The target was an ArsC family protein from unclassified Bacteriovorax.

Target sequence, possibly a single domain: MEYIIWGVGNDDQIGKLIDILNEFEIEVEFRDFRDHPPEFEDLQKWGEFEGEEFPINLRSTFFKKNKKNYDKLNTAKKAEWLARNYHVISRPIIEDGNGEVLSIGGRPERLLKTVFNLNLRDLDF

Starting nanobody, numbered sequentially along the chain: QVQLVESGGGVVQAGGSLRLSCAASGSVSNIGRMAWYRQAPGNVRRLVAAIYIYYDITNYEDSVRGRFTISRDNAENTVSLQMNSLKPEDTAIYYCNVKSRDFRTLKPTESWGQGTQVTVSS

Modelled complex:
Amino acid sequence: MEYIIWGVGNDDQIGKLIDILNEFEIEVEFRDFRDHPPEFEDLQKWGEFEGEEFPINLRSTFFKKNKKNYDKLNTAKKAEWLARNYHVISRPIIEDGNGEVLSIGGRPERLLKTVFNLNLRDLDF
Amino acid sequence: QVQLVESGGGVVQAGGSLRLSCAASGSVSNIGRMAWYRQAPGNVRRLVAAIYIYYDITNYEDSVRGRFTISRDNAENTVSLQMNSLKPEDTAIYYCNVKSRDFRTLKPTESWGQGTQVTVSS
């Protein structure tokens, strides 16, 4: 089974998750927002998973400072703004091979159990 | 693009101790796992101990558990294997292994040292 994980590659949390998934030989495609700016349709799909317009980490100080300007943008311009300001996008985003969203956010330990059904104690020797 | 240099092997009497060291250089920023393997004459190379960087999770082959300790020094990108209560069956070439992430895809890549001989005499 193939998974797609979106995020930023120098994020320690995503690195931890990827290292462990590689040890379990789970096939993953990593999509770095820096190299693969999300399309409008991706952002919309992710927002719908969270019950929001777009998948924004509302705790981001950068987003809070820019919220008034962001709110003035139409939907298309919001998506363009998010692609440029990808640090405010909720992450990691995990999809299955069919593009269905499995999870947005969360710590690697929780994601391993809840999304991948893995236990760190089962690392193979 | 990670280079590994092992040291600390040698000849020791049964019941003795040795400490192996492995220094990593080159593209070390994306190292996720450091490990020691060993290969006895006529046998395949087998994992002895591993340490996963982010959680300091360690795993050991059953035959060395309680006798060997893997540890690392982040400042110098060094992994060590403290080997206590050595037995003749621990005689092998010991290899340092590092798994790192590809910078762009995050897929694993492996690097190996040249090996260091450990001989435990009766």

All structures and binding effects described here were predicted by computation, and none was measured.

## Design 1: Arg33Lys

The binder mutation Arg33Lys, in CDR1, left the ranking essentially unchanged. Lysine preserved the salt bridge to target Glu23 and also lay against that residue, while binder Leu106 lost a backbone hydrogen bond with target Asn22. Either positive side chain apparently sufficed, and the starting nanobody remained the incumbent.

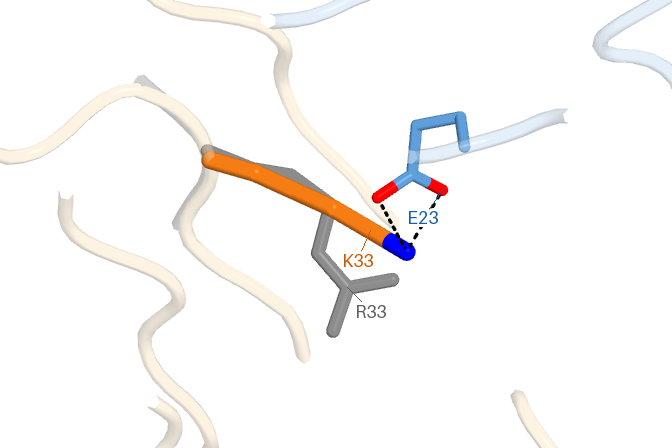
Arg33Lys beside target Glu23, with the old side chain gray, the new one orange and target residues blue. In every panel, a dashed line is a polar contact in that particular model; the description keeps to bonds found in a majority of the models.

## Design 2: Arg33Lys and Leu106Phe

Pairing Arg33Lys with Leu106Phe in CDR3 produced a predicted gain. Phenylalanine kept leucine's contacts with target Ile18 and Phe30 and reached Gly9, although the backbone hydrogen bond with Asn22 was lost. Lys33 again paired with target Glu23. Since it had been neutral alone, the gain probably came from the larger ring covering more nonpolar surface. Both mutations were carried forward.

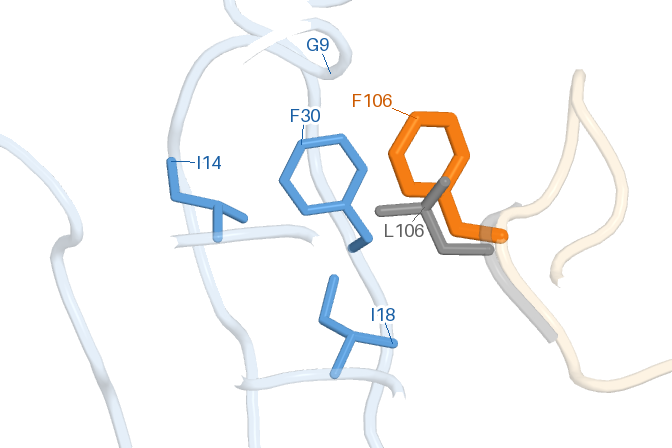
Leu106Phe among target Gly9, Ile14, Ile18 and Phe30.

## Design 3: Pro108Asn

With Pro108Asn in CDR3, the design ranked far worse than the incumbent. Proline had rested against target Asn22, but the mutant could not be placed reliably on the target, so no new contacts could explain the result. The mutation was discarded.

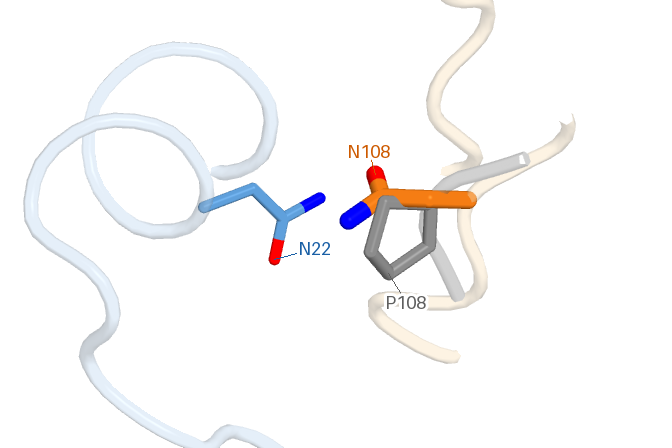
Pro108Asn near target Asn22, with the variant superimposed on the earlier design's pose.

## Design 4: Tyr54Ser

Tyr54Ser, in CDR2, ranked better and gave a new incumbent. Tyrosine had lain against Lys16 and Asp19 on a target helix, whereas serine touched only Lys16. Elsewhere in the binder, framework Glu61 replaced Asn59 against target Phe125, and Tyr52 lost its hydrogen bond to target Glu23. The contacts offered no clear explanation, though a smaller residue may have let the loop settle more comfortably.

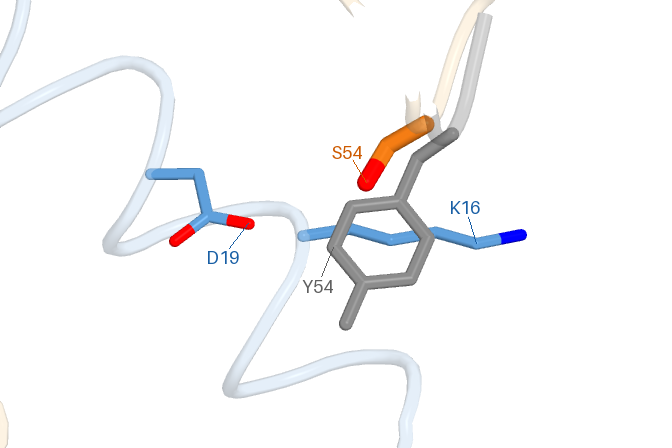
Tyr54Ser beside target Lys16 and Asp19.

## Design 5: Ser54Arg and Asn59Gly

A large predicted loss followed the CDR2 mutations Ser54Arg and Asn59Gly, and neither was kept. Arginine stayed against target Lys16 and added a salt bridge to Asp19. Asn59, however, had hydrogen-bonded to the backbone of target Leu123 and contacted Asp124, while glycine only grazed Phe125. Binder Ala50 replaced Glu61 against Phe125, and Tyr52 regained its bond to target Glu23. Either the missing amide or the renewed bulk at position 54 could have outweighed these additions.

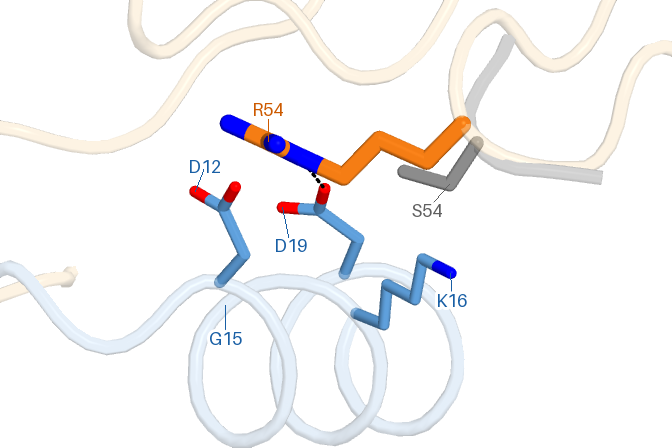
Ser54Arg with target Asp12, Gly15, Lys16 and Asp19.

## Design 6: Asn59Tyr and Lys107Ser

Asn59Tyr, combined with Lys107Ser in CDR3, ranked far worse. Tyrosine exchanged asparagine's contacts with target Leu123 and Asp124 for one with Phe125, which binder Leu47 and Glu61 no longer touched. Serine made no lasting contact where lysine had hydrogen-bonded to the backbone of target Val28. Both mutations thus removed a bond to the target backbone, a plausible cost that could not be divided between them. The incumbent stood.

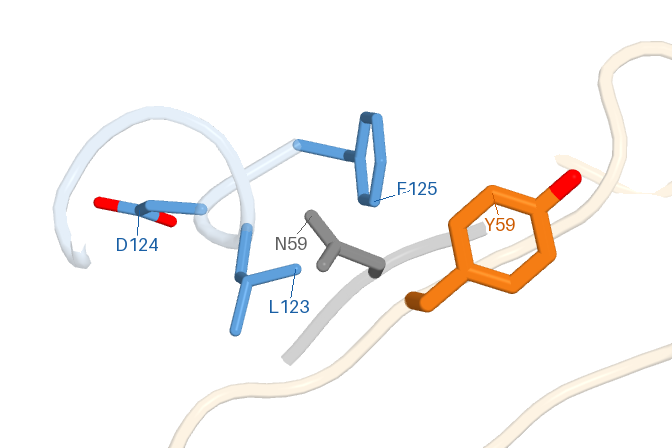
Asn59Tyr near target Leu123, Asp124 and Phe125.

## Design 7: Lys99Tyr and Pro108Thr

The CDR3 pair Lys99Tyr and Pro108Thr brought a large predicted loss and was rejected. In the incumbent, Lys99 formed a salt bridge with target Glu23, and Pro108 lay against Asn22. The mutant had no dependable binding arrangement. Neutral tyrosine could not have preserved the charge pair, but the threonine may also have contributed.

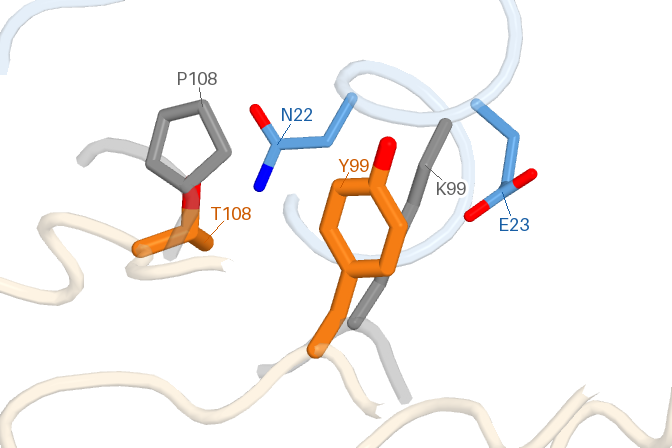
Pro108Thr and Lys99Tyr with target Asn22 and Glu23.

## Design 8: Pro108Asn

Tried again, now in the presence of Ser54, Pro108Asn ranked far worse and was dropped. Replacing the proline beside target Asn22 once more left the complex uncertain. Asparagine therefore seemed poorly tolerated in both backgrounds, for reasons the contacts did not reveal.

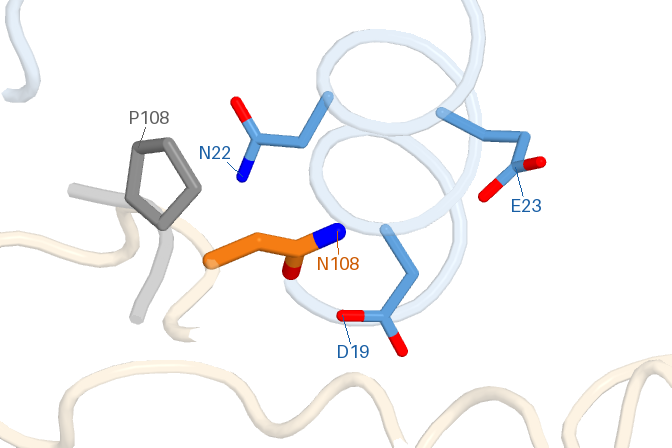
Pro108Asn near target Asp19, Asn22 and Glu23.

## Design 9: Gly32Thr, Tyr55Phe and Ile57Lys

Gly32Thr in CDR1, with Tyr55Phe and Ile57Lys in CDR2, yielded a predicted gain, and all three entered the incumbent. Threonine pressed against target Asp19, which glycine had only brushed. Phenylalanine retained tyrosine's contacts with target Lys16, Ile20 and Leu120, left Glu109, and added Asp19, Glu23 and Leu123. Lysine traded isoleucine's contact with Leu120 for a salt bridge to target Asp124.

Binder Ser54 also shifted from target Lys16 to Asp19, Lys99 gained a hydrogen bond to Asn22, and Tyr52 left Leu123. A ring without a hydroxyl may have suited the nonpolar patch, and a positive charge its acidic edge, but no single mutation could be credited.

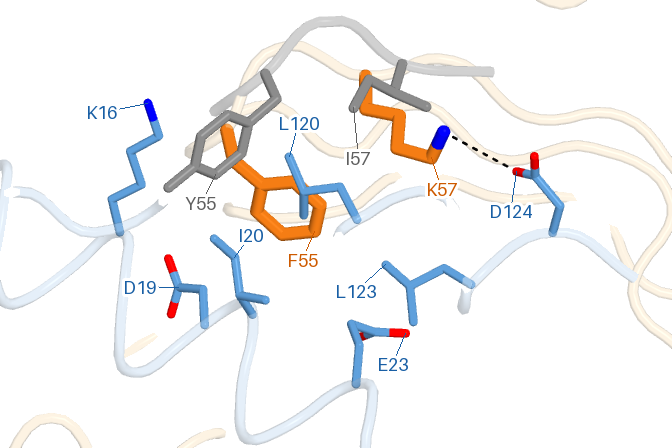
Tyr55Phe and Ile57Lys with target Lys16, Asp19, Ile20, Glu23, Leu120, Leu123 and Asp124.

## Design 10: Phe55Met and Lys57Ala

The design carrying Phe55Met and Lys57Ala ranked worse and was set aside. Methionine still reached target Ile20, Glu23, Leu120 and Leu123, but not Lys16 or Asp19, and alanine abandoned the salt bridge to Asp124. In CDR3, Lys99 lost its hydrogen bond to target Asn22, Arg101 its packing against Asp19, and Arg104 its salt bridge to Asp35. A new contact between binder Asn59 and target Phe125 apparently did not offset the reduced coverage and charge pairing.

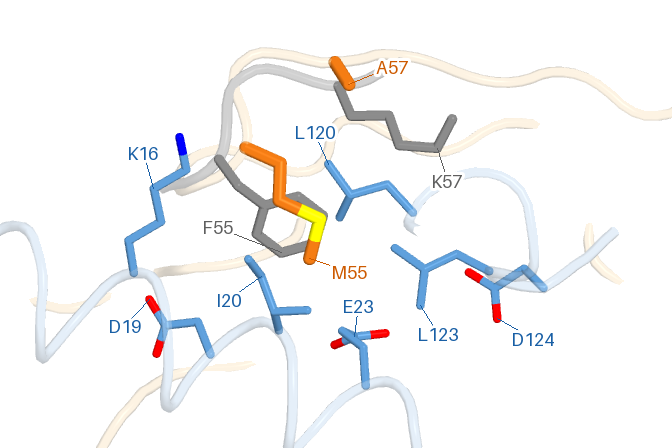
Phe55Met and Lys57Ala with target Lys16, Asp19, Ile20, Glu23, Leu120, Leu123 and Asp124.

## Design 11: Thr32Lys, Tyr52Thr and Arg104Lys

Thr32Lys, Tyr52Thr and Arg104Lys, one in each CDR, together caused a large predicted loss. The original residues had respectively touched target Asp19, lain against Glu23 and formed a salt bridge with Asp35. The modelled placement of the mutant was too doubtful to show which change mattered, and the incumbent was retained.

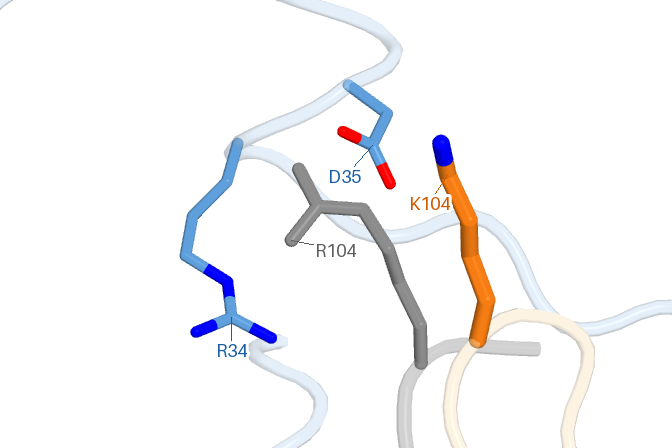
Arg104Lys beside target Arg34 and Asp35.

## Design 12: Lys99Arg

Lys99Arg made no appreciable difference to the ranking and was not adopted. Arginine maintained the salt bridge to target Glu23, added packing against it, and hydrogen-bonded to the backbone of Asn22, the residue lysine had also bonded. Binder Phe106 lost a contact with target Ile14. As at position 33, the two positive residues appeared interchangeable.

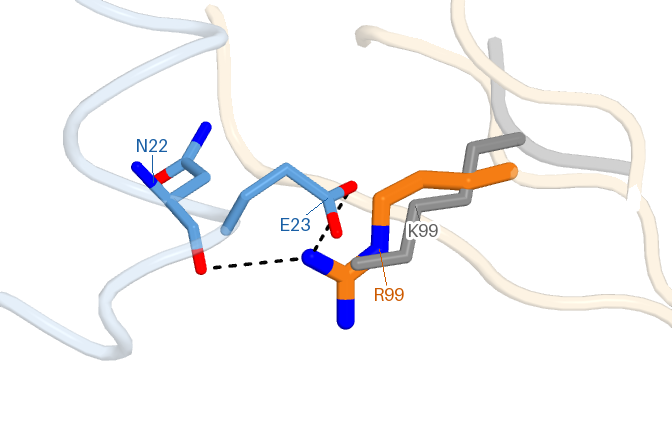
Lys99Arg beside target Asn22 and Glu23.

## Design 13: Pro108His and Glu110Asp

The CDR3 mutations Pro108His and Glu110Asp ranked better, and both were carried forward. Histidine kept proline's contact with target Asn22, extended to Ile18, and hydrogen-bonded to Asp19 and Asn22, while binder Phe55 lost contact with target Glu23. Neither residue at position 110 engaged the target consistently. A ring able both to pack and to hydrogen-bond was thus the likelier source of the gain, although it was not tested alone. Proline itself was evidently dispensable.

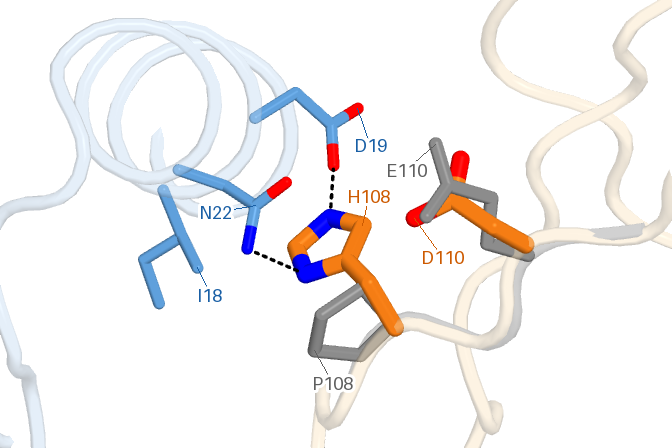
Pro108His and Glu110Asp with target Ile18, Asp19 and Asn22.

## Design 14: Tyr52Thr and Phe106Met

Tyr52Thr with Phe106Met gave a predicted loss, leaving the incumbent in place. Tyrosine had lain against target Glu23 and Leu123, whereas threonine scarcely reached Glu23. Methionine retained target Gly9, Ile18 and Phe30 but lost phenylalanine's contacts with Ile14 and Gly15. Binder Asn59 also lost its bond to the Leu123 backbone, and Lys99 its bonds to Asn22 and Glu23. Removing both rings may have loosened the interface well beyond the mutated sites.

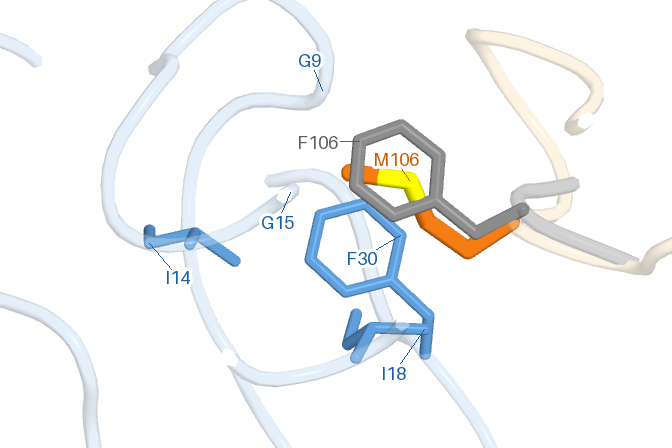
Phe106Met among target Gly9, Ile14, Gly15, Ile18 and Phe30.

## Design 15: Ser54His and Phe106Tyr

Ser54His and Phe106Tyr together ranked worse and were not retained. Serine had been touching and hydrogen-bonding to target Asp19, but histidine only skimmed Lys16 and Asp19. Tyrosine preserved phenylalanine's contacts and added hydrogen bonds to the backbone of target Asn10 and Asp11, while binder His108 gained packing against Asp19. Losing the small serine was a plausible cause, though a cost of burying the tyrosine hydroxyl could not be excluded.

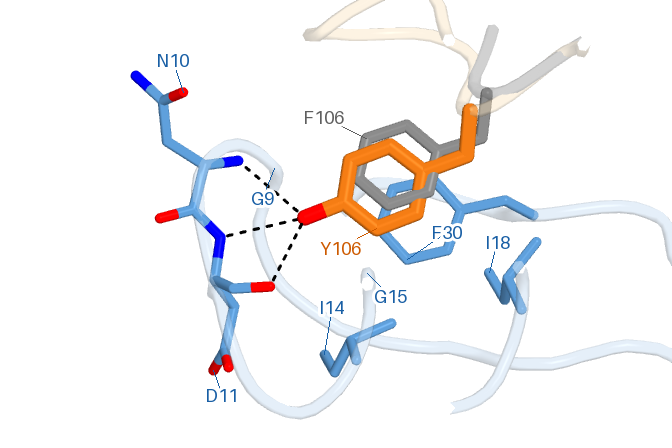
Phe106Tyr with target Gly9, Asn10, Asp11, Ile14, Gly15, Ile18 and Phe30.

## What the predictions favored

Design 13 was the best overall, ranking far better than the starting nanobody and having a confidently predicted interface. It carried Gly32Thr, Arg33Lys, Tyr54Ser, Tyr55Phe, Ile57Lys, Leu106Phe, Pro108His and Glu110Asp.

Its sequence was: QVQLVESGGGVVQAGGSLRLSCAASGSVSNITKMAWYRQAPGNVRRLVAAIYISFDKTNYEDSVRGRFTISRDNAENTVSLQMNSLKPEDTAIYYCNVKSRDFRTFKHTDSWGQGTQVTVSS

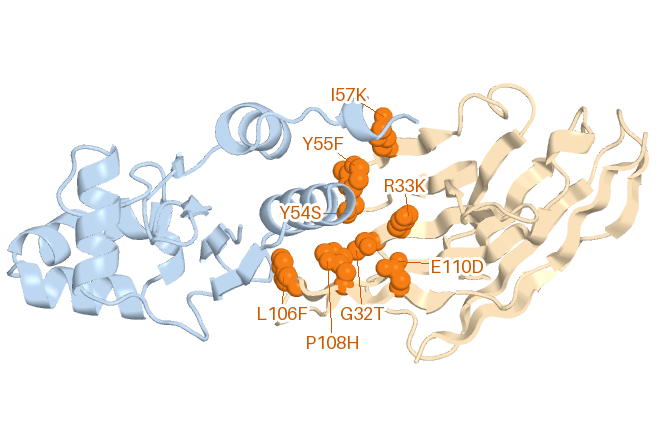
The whole final complex, with the target pale blue, the binder pale orange and side chains differing from the start as orange spheres.

The predictions favored a binder that met the target's acidic residues with positive charges: lysine or arginine at 33 and 99 for Glu23, Arg101 for Asp19, Arg104 for Asp35, and Lys57 for Asp124. Aromatic rings suited the nonpolar surfaces, with binder Phe106 over target Gly9, Ile14, Gly15, Ile18 and Phe30, Phe55 over Ile20, Leu120 and Leu123, and Tyr52 against Glu23 and Leu123. Target Asp19 was best served by small Thr32 and Ser54 together with His108, which also bonded to Asn22. Binder Asn59 supplied a hydrogen bond to the backbone of target Leu123.

The clearest things to avoid were asparagine at binder position 108 and, less sharply, tyrosine at 54. On the weaker evidence of combined mutations, the predictions also disfavored other large residues at 54, methionine at 55 or 106, threonine at 52, replacement of Asn59, and removal of the positive charge at 57, 99 or 107.